Fitting a nanobody to an ArdC-like antirestriction protein

This site on an ArdC-like antirestriction protein from Sphingomonadaceae poses a mixed chemical problem. Aromatic rings on its helices and strands offer surfaces for nonpolar packing, but they lie among charged side chains and exposed backbone groups that need polar partners. A binder must cover the former without stranding the latter. All structures and binding effects here are computational predictions, not experimental measurements.

The target sequence, possibly one domain of the protein, is: MLGIRRPFRGPDYHSLWATQRGADHRVGGSQAFYHTRDDYIQMPPFKVFHSADDYYATLAHEAVHLAGHESRLNRKTLISTSRADYARDELVAELGACFIGAIVGFKVEEREDHAAYLEHWLTALRNDKRAIFEAAREAQNAADYLLAMMLDQGG

The starting nanobody is: QVQLVESGGGLVQPGGSLRLSCAASGFSSSNVMMSWVRQAPGEGFEWVSSIIRGREINDGDSAKGRFTTSRDDAKNTLYLQMSNLQPEDTGVYYCATDKFGLDIGEFTSWGQGTQVTVSS

Folding the sequences together gives this model.
């Protein structure tokens, strides 16, 4: 007897990729990233991830950075050269992945580094409540932007 | 193993320019933060700049807009273009890497350093 679990439903992994339609997508290497100056996302091959949730949580993190590009949401912490703004934009991306995962149905904690990322960036900003609230707002803005594109593609 | 080899240091007159290079091996991803750190004679380490995913991070304190950090991902090489050099820029310049890269104490791999001397 073979038990087959159904994949997660709703606007799923394919719909998340559709939100990147205007950006260069590359497969390769051992690490995922959004390249801020050249405006592209790179993902390792799907097969090297521990789970589908791990893959899509990682992709969502990078897509939140992509949403900040000047041609999209134009988020200043994405391009600022300060260490504080680097930490802020990493927090935006991790929180945005959480917000997207809650709607799309993937588990962000499947990423091996999730807890370490949050702790590191929150520690870097611990004495700046305004920066933390602003990061959460920007994360919601990015999630809304990306999810709206998915709904527009649902036709 | 990660290996970092700096080059391009030397003696230069005040106001001059130098381009430092750091050849890296043991990784090949722009998602590894690479940093420049310097140490003046008799002083502690001073963070100069970092770059990750095409994003330069410099805060400006040590370079005050005179240094530009870039990275050729295809060659896995970090560069520091220094202009309008002054005697206080004299020191050993190191290339370093780390996952997060926000604090010198977190750097896990270091090169041997290259000497920069700014003198008349």
């Amino acid at each position: 007897m073979l038990g087959i679990r159904r994949p997660f439903r709703g606007p799923d992994y394919h719909s998340l990729w559709a939100t990147q339609r205007g950006a260069d997508h590359r497969v390769g290497g051992s690490q995922a990233f959004y390249h801020t100056r050249d405006d592209y996302i790179q993902m390792p091959p799907f097969k090297v991830f521990h789970s589908a949730d791990d893959y899509y949580a990682t992709l969502a993190h990078e897509a939140v950075h992509l949403a900040g590009h000047e041609s999209r949401l134009n988020r200043k912490t994405l391009i600022s050269t300060s260490r504080a703004d680097y930490a802020r934009d990493e927090l935006v991306a991790e929180l945005g992945a959480c917000f997207i995962g809650a709607i799309v149905g993937f588990k962000v904690e499947e990423r091996e580094d999730h807890a370490a990322y949050l702790e590191h960036w929150l520690t870097a900003l611990r004495n700046d409540k305004r920066a933390i609230f602003e990061a959460a707002r920007e994360a919601q803005n990015a999630a809304d932007y990306l999810l709206a594109m998915m709904l527009d593609q649902g036709g | 193993q990660v290996q970092l080899v700096e080059s391009g240091g030397g003696l230069v007159q005040p106001g001059g320019s130098l381009r430092l290079s750091c050849a890296a091996s043991g990784f090949s991803s722009s998602n590894v933060m690479m940093s420049w750190v310097r140490q003046a004679p008799g002083e502690g380490f001073e963070w100069v700049s970092s770059i990750i995913r095409g994003r330069e991070i410099n805060d400006g304190d040590s370079a005050k807009g005179r240094f530009t950090t870039s990275r050729d991902d295809a060659k896995n090489t970090l560069y520091l273009q220094m202009s309008n050099l002054q005697p206080e820029d004299t020191g050993v310049y190191y290339c370093a890497t780390d996952k997060f890269g926000l604090d010198i104490g977190e750097f896990t791999s270091w090169g041997q350093g290259t000497q920069v001397t700014v003198s008349s």

Numbering runs sequentially along each chain and follows no antibody scheme. At the outset, the binder's CDR1 loop meets target Gln31 and Phe33, its CDR2 reaches from target Phe33 across to Arg83 and Tyr86, and its CDR3 lies against target Asp113, Tyr117, His120 and Trp121. Replacements are always in the binder. Each variant is made from, and compared with, the best design so far, called the template.

The first variant has valine in place of Arg53 and tryptophan in place of Phe100, and predicted binding is improved. Valine keeps the packing on target Phe33 but gives up arginine's salt bridge to target Glu90. Tryptophan still lies on target Tyr117 and His120, though no longer on Trp121. The pose shifts, and binder Met33 reaches target Arg83. The gain may come from this reseating, and neither replacement can be credited alone. This variant becomes the template.

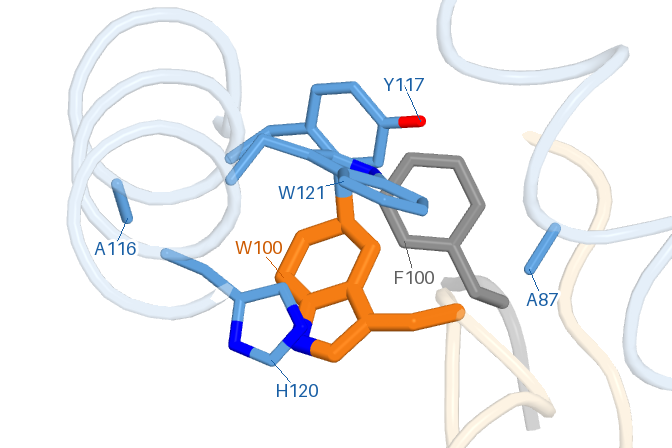
Tryptophan (new side chain, orange) in place of Phe100 (old, gray) near target Tyr117, His120 and Trp121 (blue), with the old binder laid onto the new pose. These views use one predicted model apiece and draw its polar contacts as dashes; the description keeps to bonds found in a majority of the models.

Valine in place of Ile52, in CDR2, gives a predicted gain. Both residues pack on target Tyr86, so the contacts do not explain the difference. Valine has the same branched shape with one carbon fewer, and may fit more easily against the ring. It is carried forward.

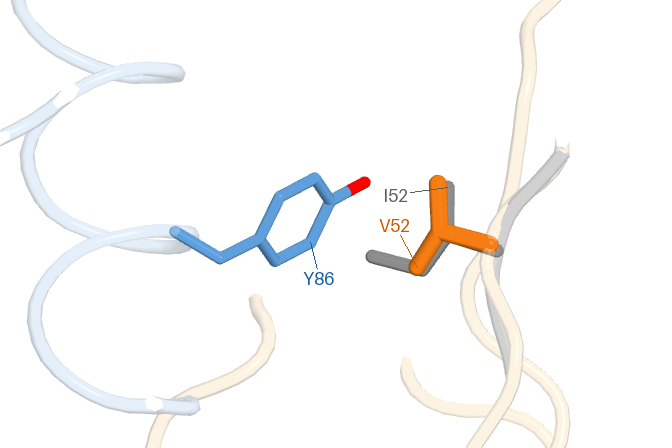
Valine in place of Ile52, beside target Tyr86.

With phenylalanine in place of Ser29, arginine in place of Val53 and leucine in place of Ile57, predicted binding is essentially unchanged. Position 29 loses its contacts with target Ala32 and Phe49. In a shifted pose, arginine restores the salt bridge to target Glu90, and leucine adds target Thr81 to the packing on Arg83 and Tyr86. These effects may cancel, and the template stays.

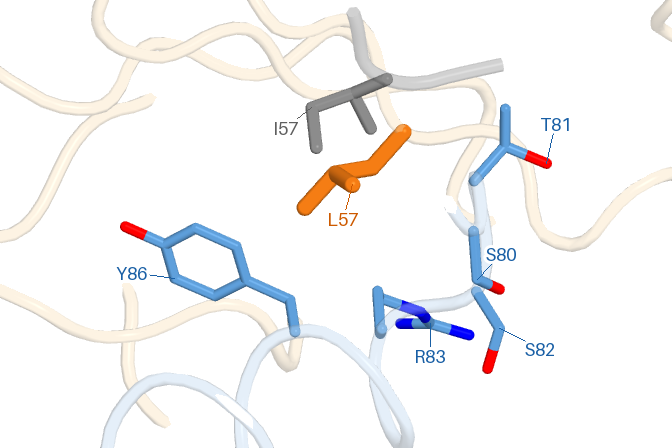
Leucine in place of Ile57, with target Thr81, Arg83 and Tyr86.

Leucine in place of Ile57, paired with arginine in place of Lys99, brings a predicted loss. Arginine preserves lysine's salt bridge to target Asp113, and leucine again reaches target Thr81. As the pose shifts, binder Asn58 and Asp59 gain hydrogen bonds to that threonine, while binder Ser29 and Ser30 let go of the target. The exchange may be unfavorable, but the cause is not isolated.

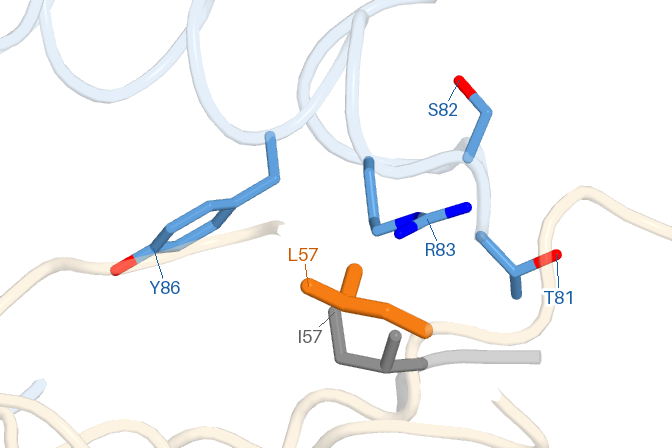
Leucine in place of Ile57, near target Thr81, Ser82, Arg83 and Tyr86.

Next come phenylalanine in place of Ser29, glycine in place of Ser30 and phenylalanine in place of Trp100. Predicted binding is sharply reduced. Phe100 still packs on target Tyr117 and His120 and adds Ala116, but CDR1 loosens: position 29 leaves the target, and Gly30 only grazes target Gln31, where serine made a backbone hydrogen bond. Glycine's flexibility and the smaller ring at 100 could both contribute.

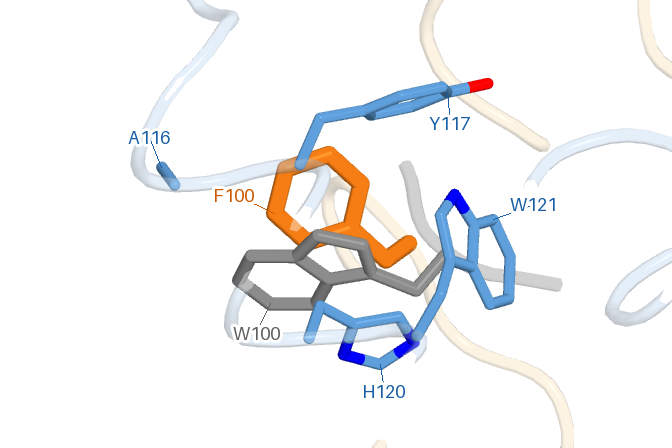
Phenylalanine in place of Trp100, with target Ala116, Tyr117, His120 and Trp121.

Threonine in place of Ser29, threonine in place of Gly101 and lysine in place of Leu102 produce a large predicted loss. The variant cannot be placed reliably on the target. In the template, Leu102 rests on target Ala87 and Trp121, a nonpolar patch that probably suits a charge poorly, and Gly101 lies near target Arg83, perhaps with little room for a side chain.

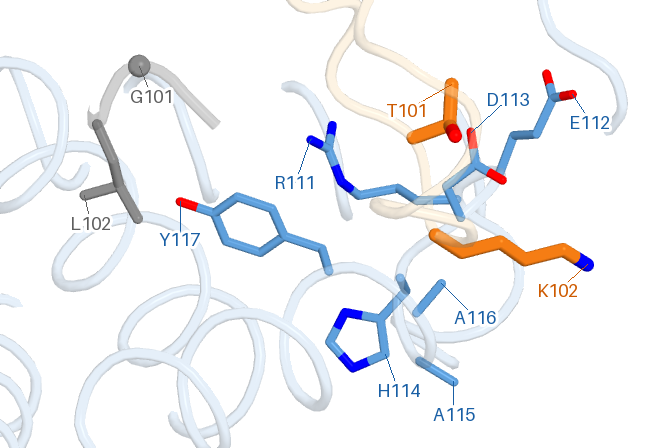
Lysine in place of Leu102 and threonine in place of Gly101, with the variant laid onto the template's pose, near target Arg111 through Tyr117.

Predicted binding is reduced by tryptophan in place of Leu102 alone. The large ring keeps leucine's partners and adds target Arg83, Ala84 and Ala124. Elsewhere, however, binder Ser29 loses its hold and binder Met33 leaves target Arg83. Extra bulk may disturb the overall seating, so a side chain that touches more is not necessarily an advantage.

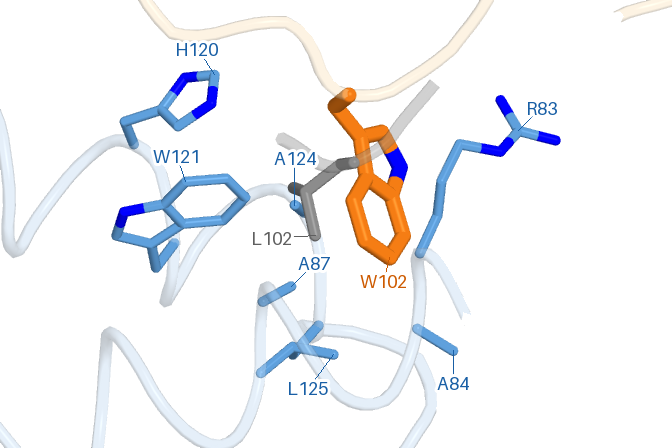
Tryptophan in place of Leu102, among target Arg83, Ala84, Ala87, Trp121 and Ala124.

A variant with leucine in place of Val52, tyrosine in place of Leu102 and valine in place of Ile104 shows a large predicted loss. Leu52 still packs on target Tyr86, Tyr102 trades target Ala87 for Arg83, and position 104 stays off the interface. These modest changes do not account for the size of the loss, though enlarging both 52 and 102 may strain the fit.

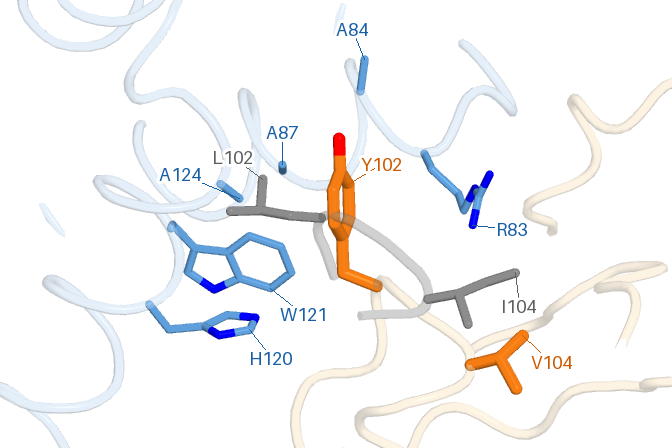
Tyrosine in place of Leu102 and valine in place of Ile104, with target Arg83, Ala87 and Trp121.

Glycine in place of Asn31, glutamine in place of Gly54 and leucine in place of Asp59 leave predicted binding greatly reduced. No trustworthy pose emerges. In the template, Asn31 packs on target Phe33, the backbone of Gly54 hydrogen-bonds to target Thr36, and Asp59 forms a salt bridge with target Arg83. Leucine cannot supply that charge, and glutamine may hinder the close backbone approach.

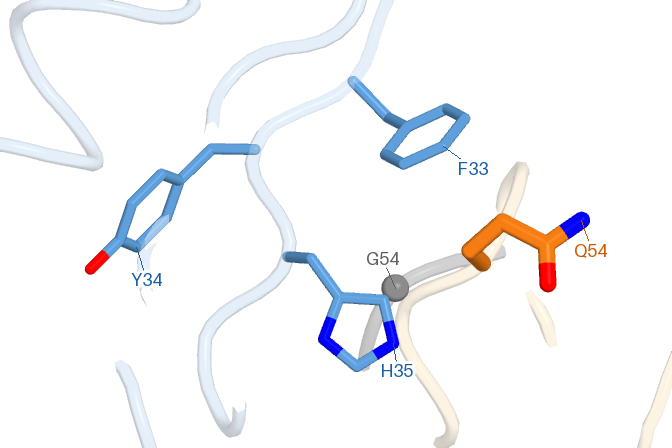
Glutamine in place of Gly54, beside target Phe33, Tyr34 and His35.

Combining leucine in place of Ile57, tyrosine in place of Asp103 and serine in place of Thr108 yields a predicted gain. Tyr103 packs on target Arg83, where aspartate had no lasting contact; an aromatic face suits arginine's flat, charged end. The pose shifts, and Leu57 and binder residues 58 to 60 engage target Thr81, while binder Ser29 and Asn31 lose contacts. Ser108 stays clear of the target. Because Leu57 brought no gain in earlier combinations, tyrosine is a plausible but unproven contributor. All three replacements enter the template.

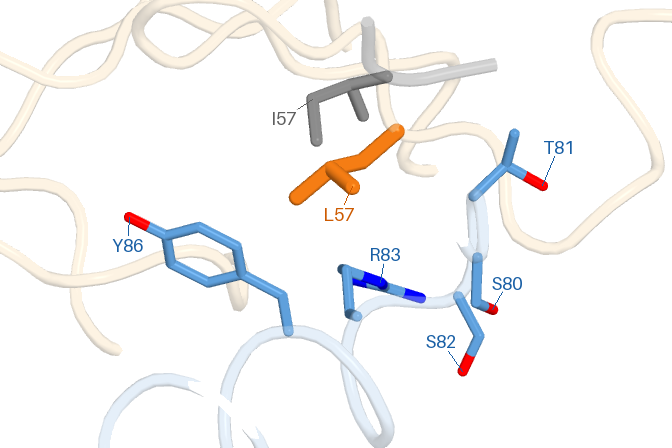
Leucine in place of Ile57, alongside target Ser80, Thr81, Arg83 and Tyr86.

With glycine in place of Arg55, tyrosine in place of Leu57 and phenylalanine in place of Tyr103, the predicted loss is large. The binder's position becomes uncertain. The template's Arg55 donates hydrogen bonds to the backbone of target Thr77, Leu78 and Ser80 and packs on Leu78 and Tyr86, a role glycine cannot fill. That is a likely cause, although the other replacements also alter the packing around target Arg83.

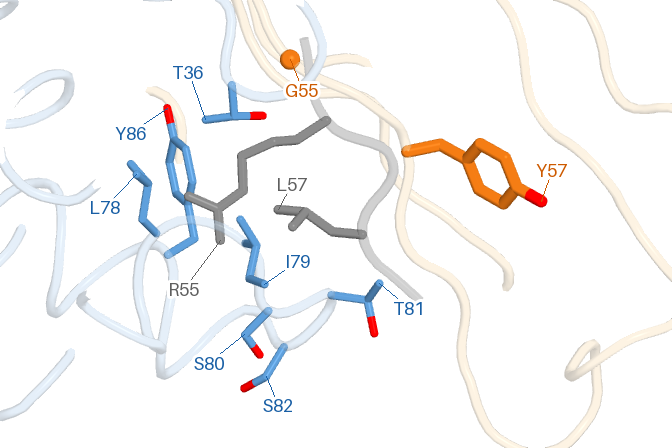
Glycine in place of Arg55 and tyrosine in place of Leu57, with the variant laid onto the template's pose, near target Leu78, Ser80, Thr81 and Tyr86.

Threonine in place of Val52, glutamate in place of Leu102 and alanine in place of Tyr103 strongly reduce predicted binding. Threonine keeps the contact with target Tyr86. Glutamate, however, loses leucine's packing on target Arg83, Tyr86 and Trp121, and alanine fails to reach Arg83. Even with an arginine nearby, this part of the target appears to prefer packing to an opposite charge.

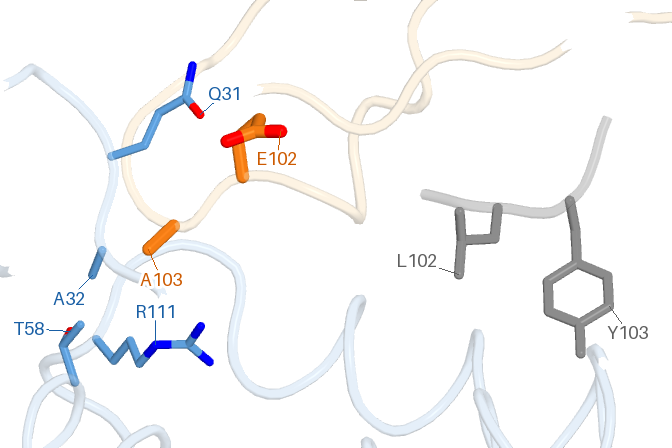
Glutamate in place of Leu102 and alanine in place of Tyr103, with the old binder laid onto the new pose and target Gln31, Ala32, Thr58 and Arg111 drawn.

A large predicted loss follows from valine in place of Leu57 and histidine in place of Leu102. The complex has no dependable model. Both leucines pack on target Arg83 and Tyr86 in the template, so shortening one and making the other polar may weaken the same patch twice.

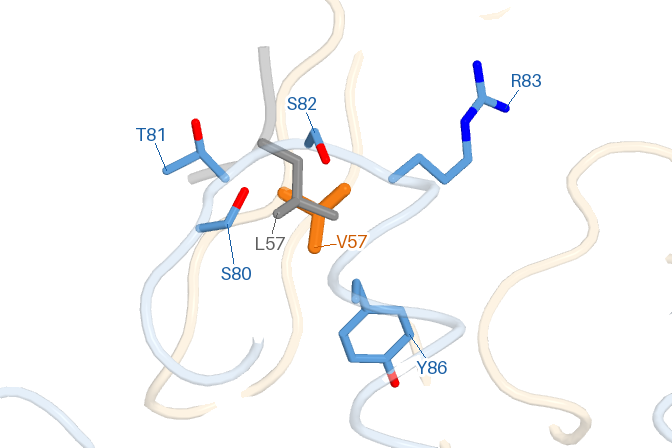
Valine in place of Leu57, near target Thr81, Arg83 and Tyr86.

Serine in place of Gly105 leaves predicted binding about the same. Neither residue touches the target consistently, and this CDR3 position seems to tolerate a small side chain. The template is kept.

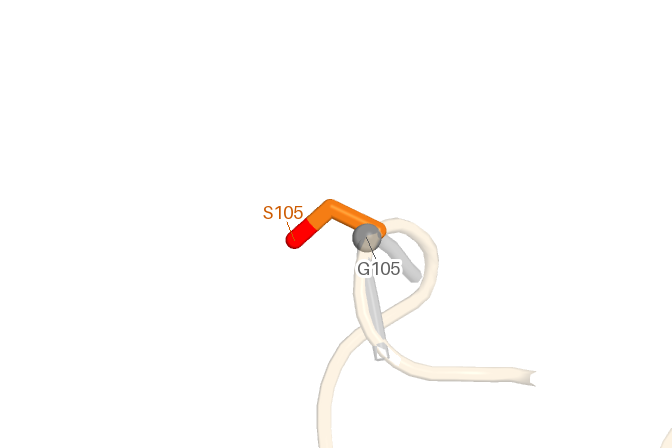
Serine in place of Gly105, with no target residue close enough to draw.

For arginine in place of Lys99 together with phenylalanine in place of Trp100, predicted binding is reduced. Phenylalanine reproduces tryptophan's contacts with target Asp113, Ala116, Tyr117 and His120, although with a smaller surface. Arginine here loses the salt bridge to target Asp113, and binder Gly54 loses its hydrogen bond to target Thr36. Either replacement could be responsible.

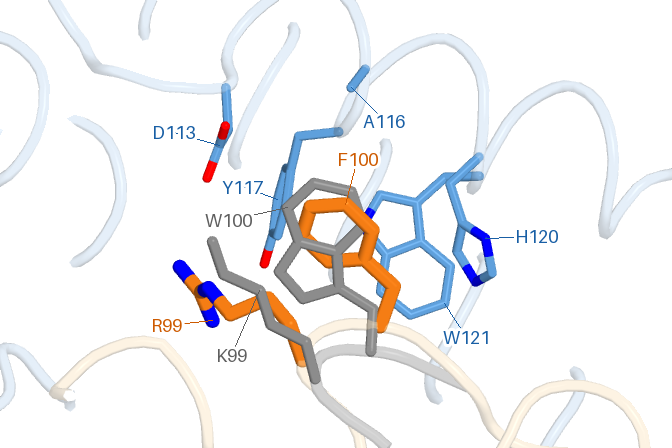
Phenylalanine in place of Trp100 and arginine in place of Lys99, with target Asp113, Tyr117 and His120.

Tyrosine in place of Val32 and arginine in place of Lys99 make no clear difference to predicted binding. Position 32 remains out of contact, and arginine maintains the salt bridge to target Asp113. Arginine can therefore be tolerated, which suggests that the previous loss depended partly on removing Trp100. The template stays.

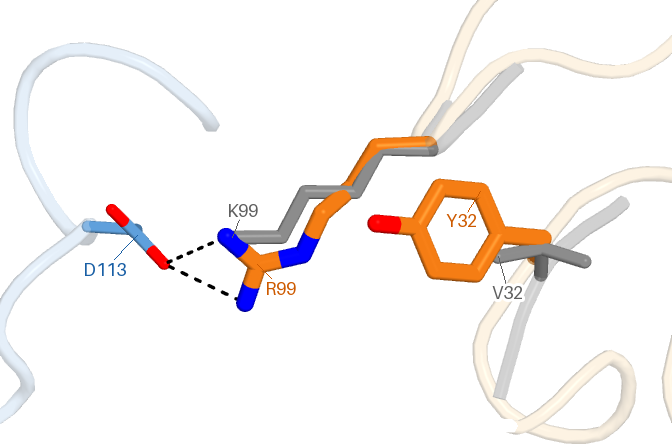
Arginine in place of Lys99 and tyrosine in place of Val32, with target Asp113.

Glycine in place of Val53, phenylalanine in place of Leu102 and asparagine in place of Glu106 give a predicted loss. Phenylalanine keeps leucine's contacts, and position 106 gives up only a marginal touch on target His120. Glycine forfeits the packing on target Phe33, while binder Gly54 and Gly60 lose backbone hydrogen bonds. A looser CDR2 may be responsible, though the bulkier ring at 102 cannot be excluded.

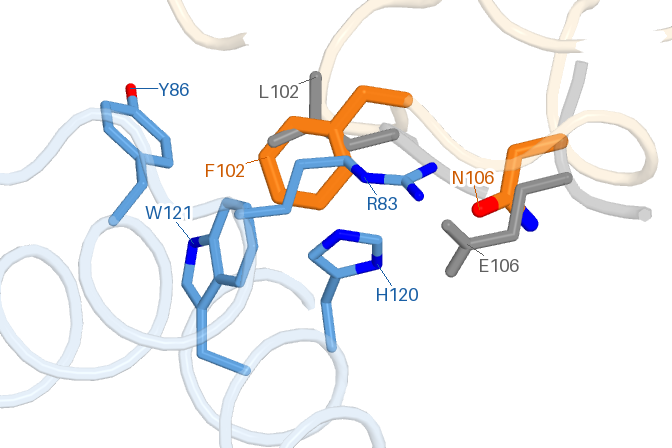
Phenylalanine in place of Leu102 and asparagine in place of Glu106, with target Arg83, Tyr86, His120 and Trp121.

The best design overall is the template carrying Val52, Val53, Leu57, Trp100, Tyr103 and Ser108. It shows a large predicted gain over the starting nanobody, and its interface is modelled with confidence.

Its sequence is: QVQLVESGGGLVQPGGSLRLSCAASGFSSSNVMMSWVRQAPGEGFEWVSSIVVGRELNDGDSAKGRFTTSRDDAKNTLYLQMSNLQPEDTGVYYCATDKWGLYIGEFSSWGQGTQVTVSS

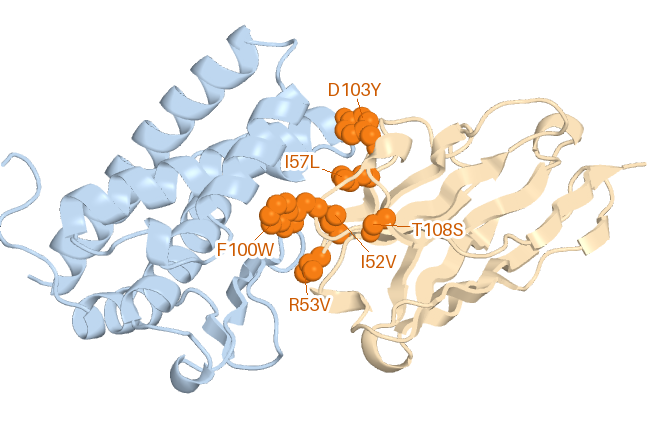
The final complex, with the target pale blue, the binder pale orange and the side chains that differ from the start as orange spheres.

The predictions favor a binder that surrounds target Arg83 and Tyr86 with well-sized nonpolar side chains: valine at 52 and leucine at 57 and 102, supported by Met33, framework Trp47 and Tyr103. At the flanks, they favor valine at 53 on target Phe33 and tryptophan at 100 on target Tyr117 and His120. The modelled polar anchors are binder Arg55 on the target backbone around Leu78, Gly54 against target Thr36, residues 58 to 60 along target Thr81, Asp59 paired with target Arg83, and a positive charge at 99 for target Asp113.

They disfavor removing those anchors, and putting charged, polar or aromatic side chains at 102, where every variant without leucine shows a predicted loss. Only Val52 was isolated as a predicted gain and only Trp102 as a predicted loss, so the other preferences are inferred from combined replacements and modelled contacts.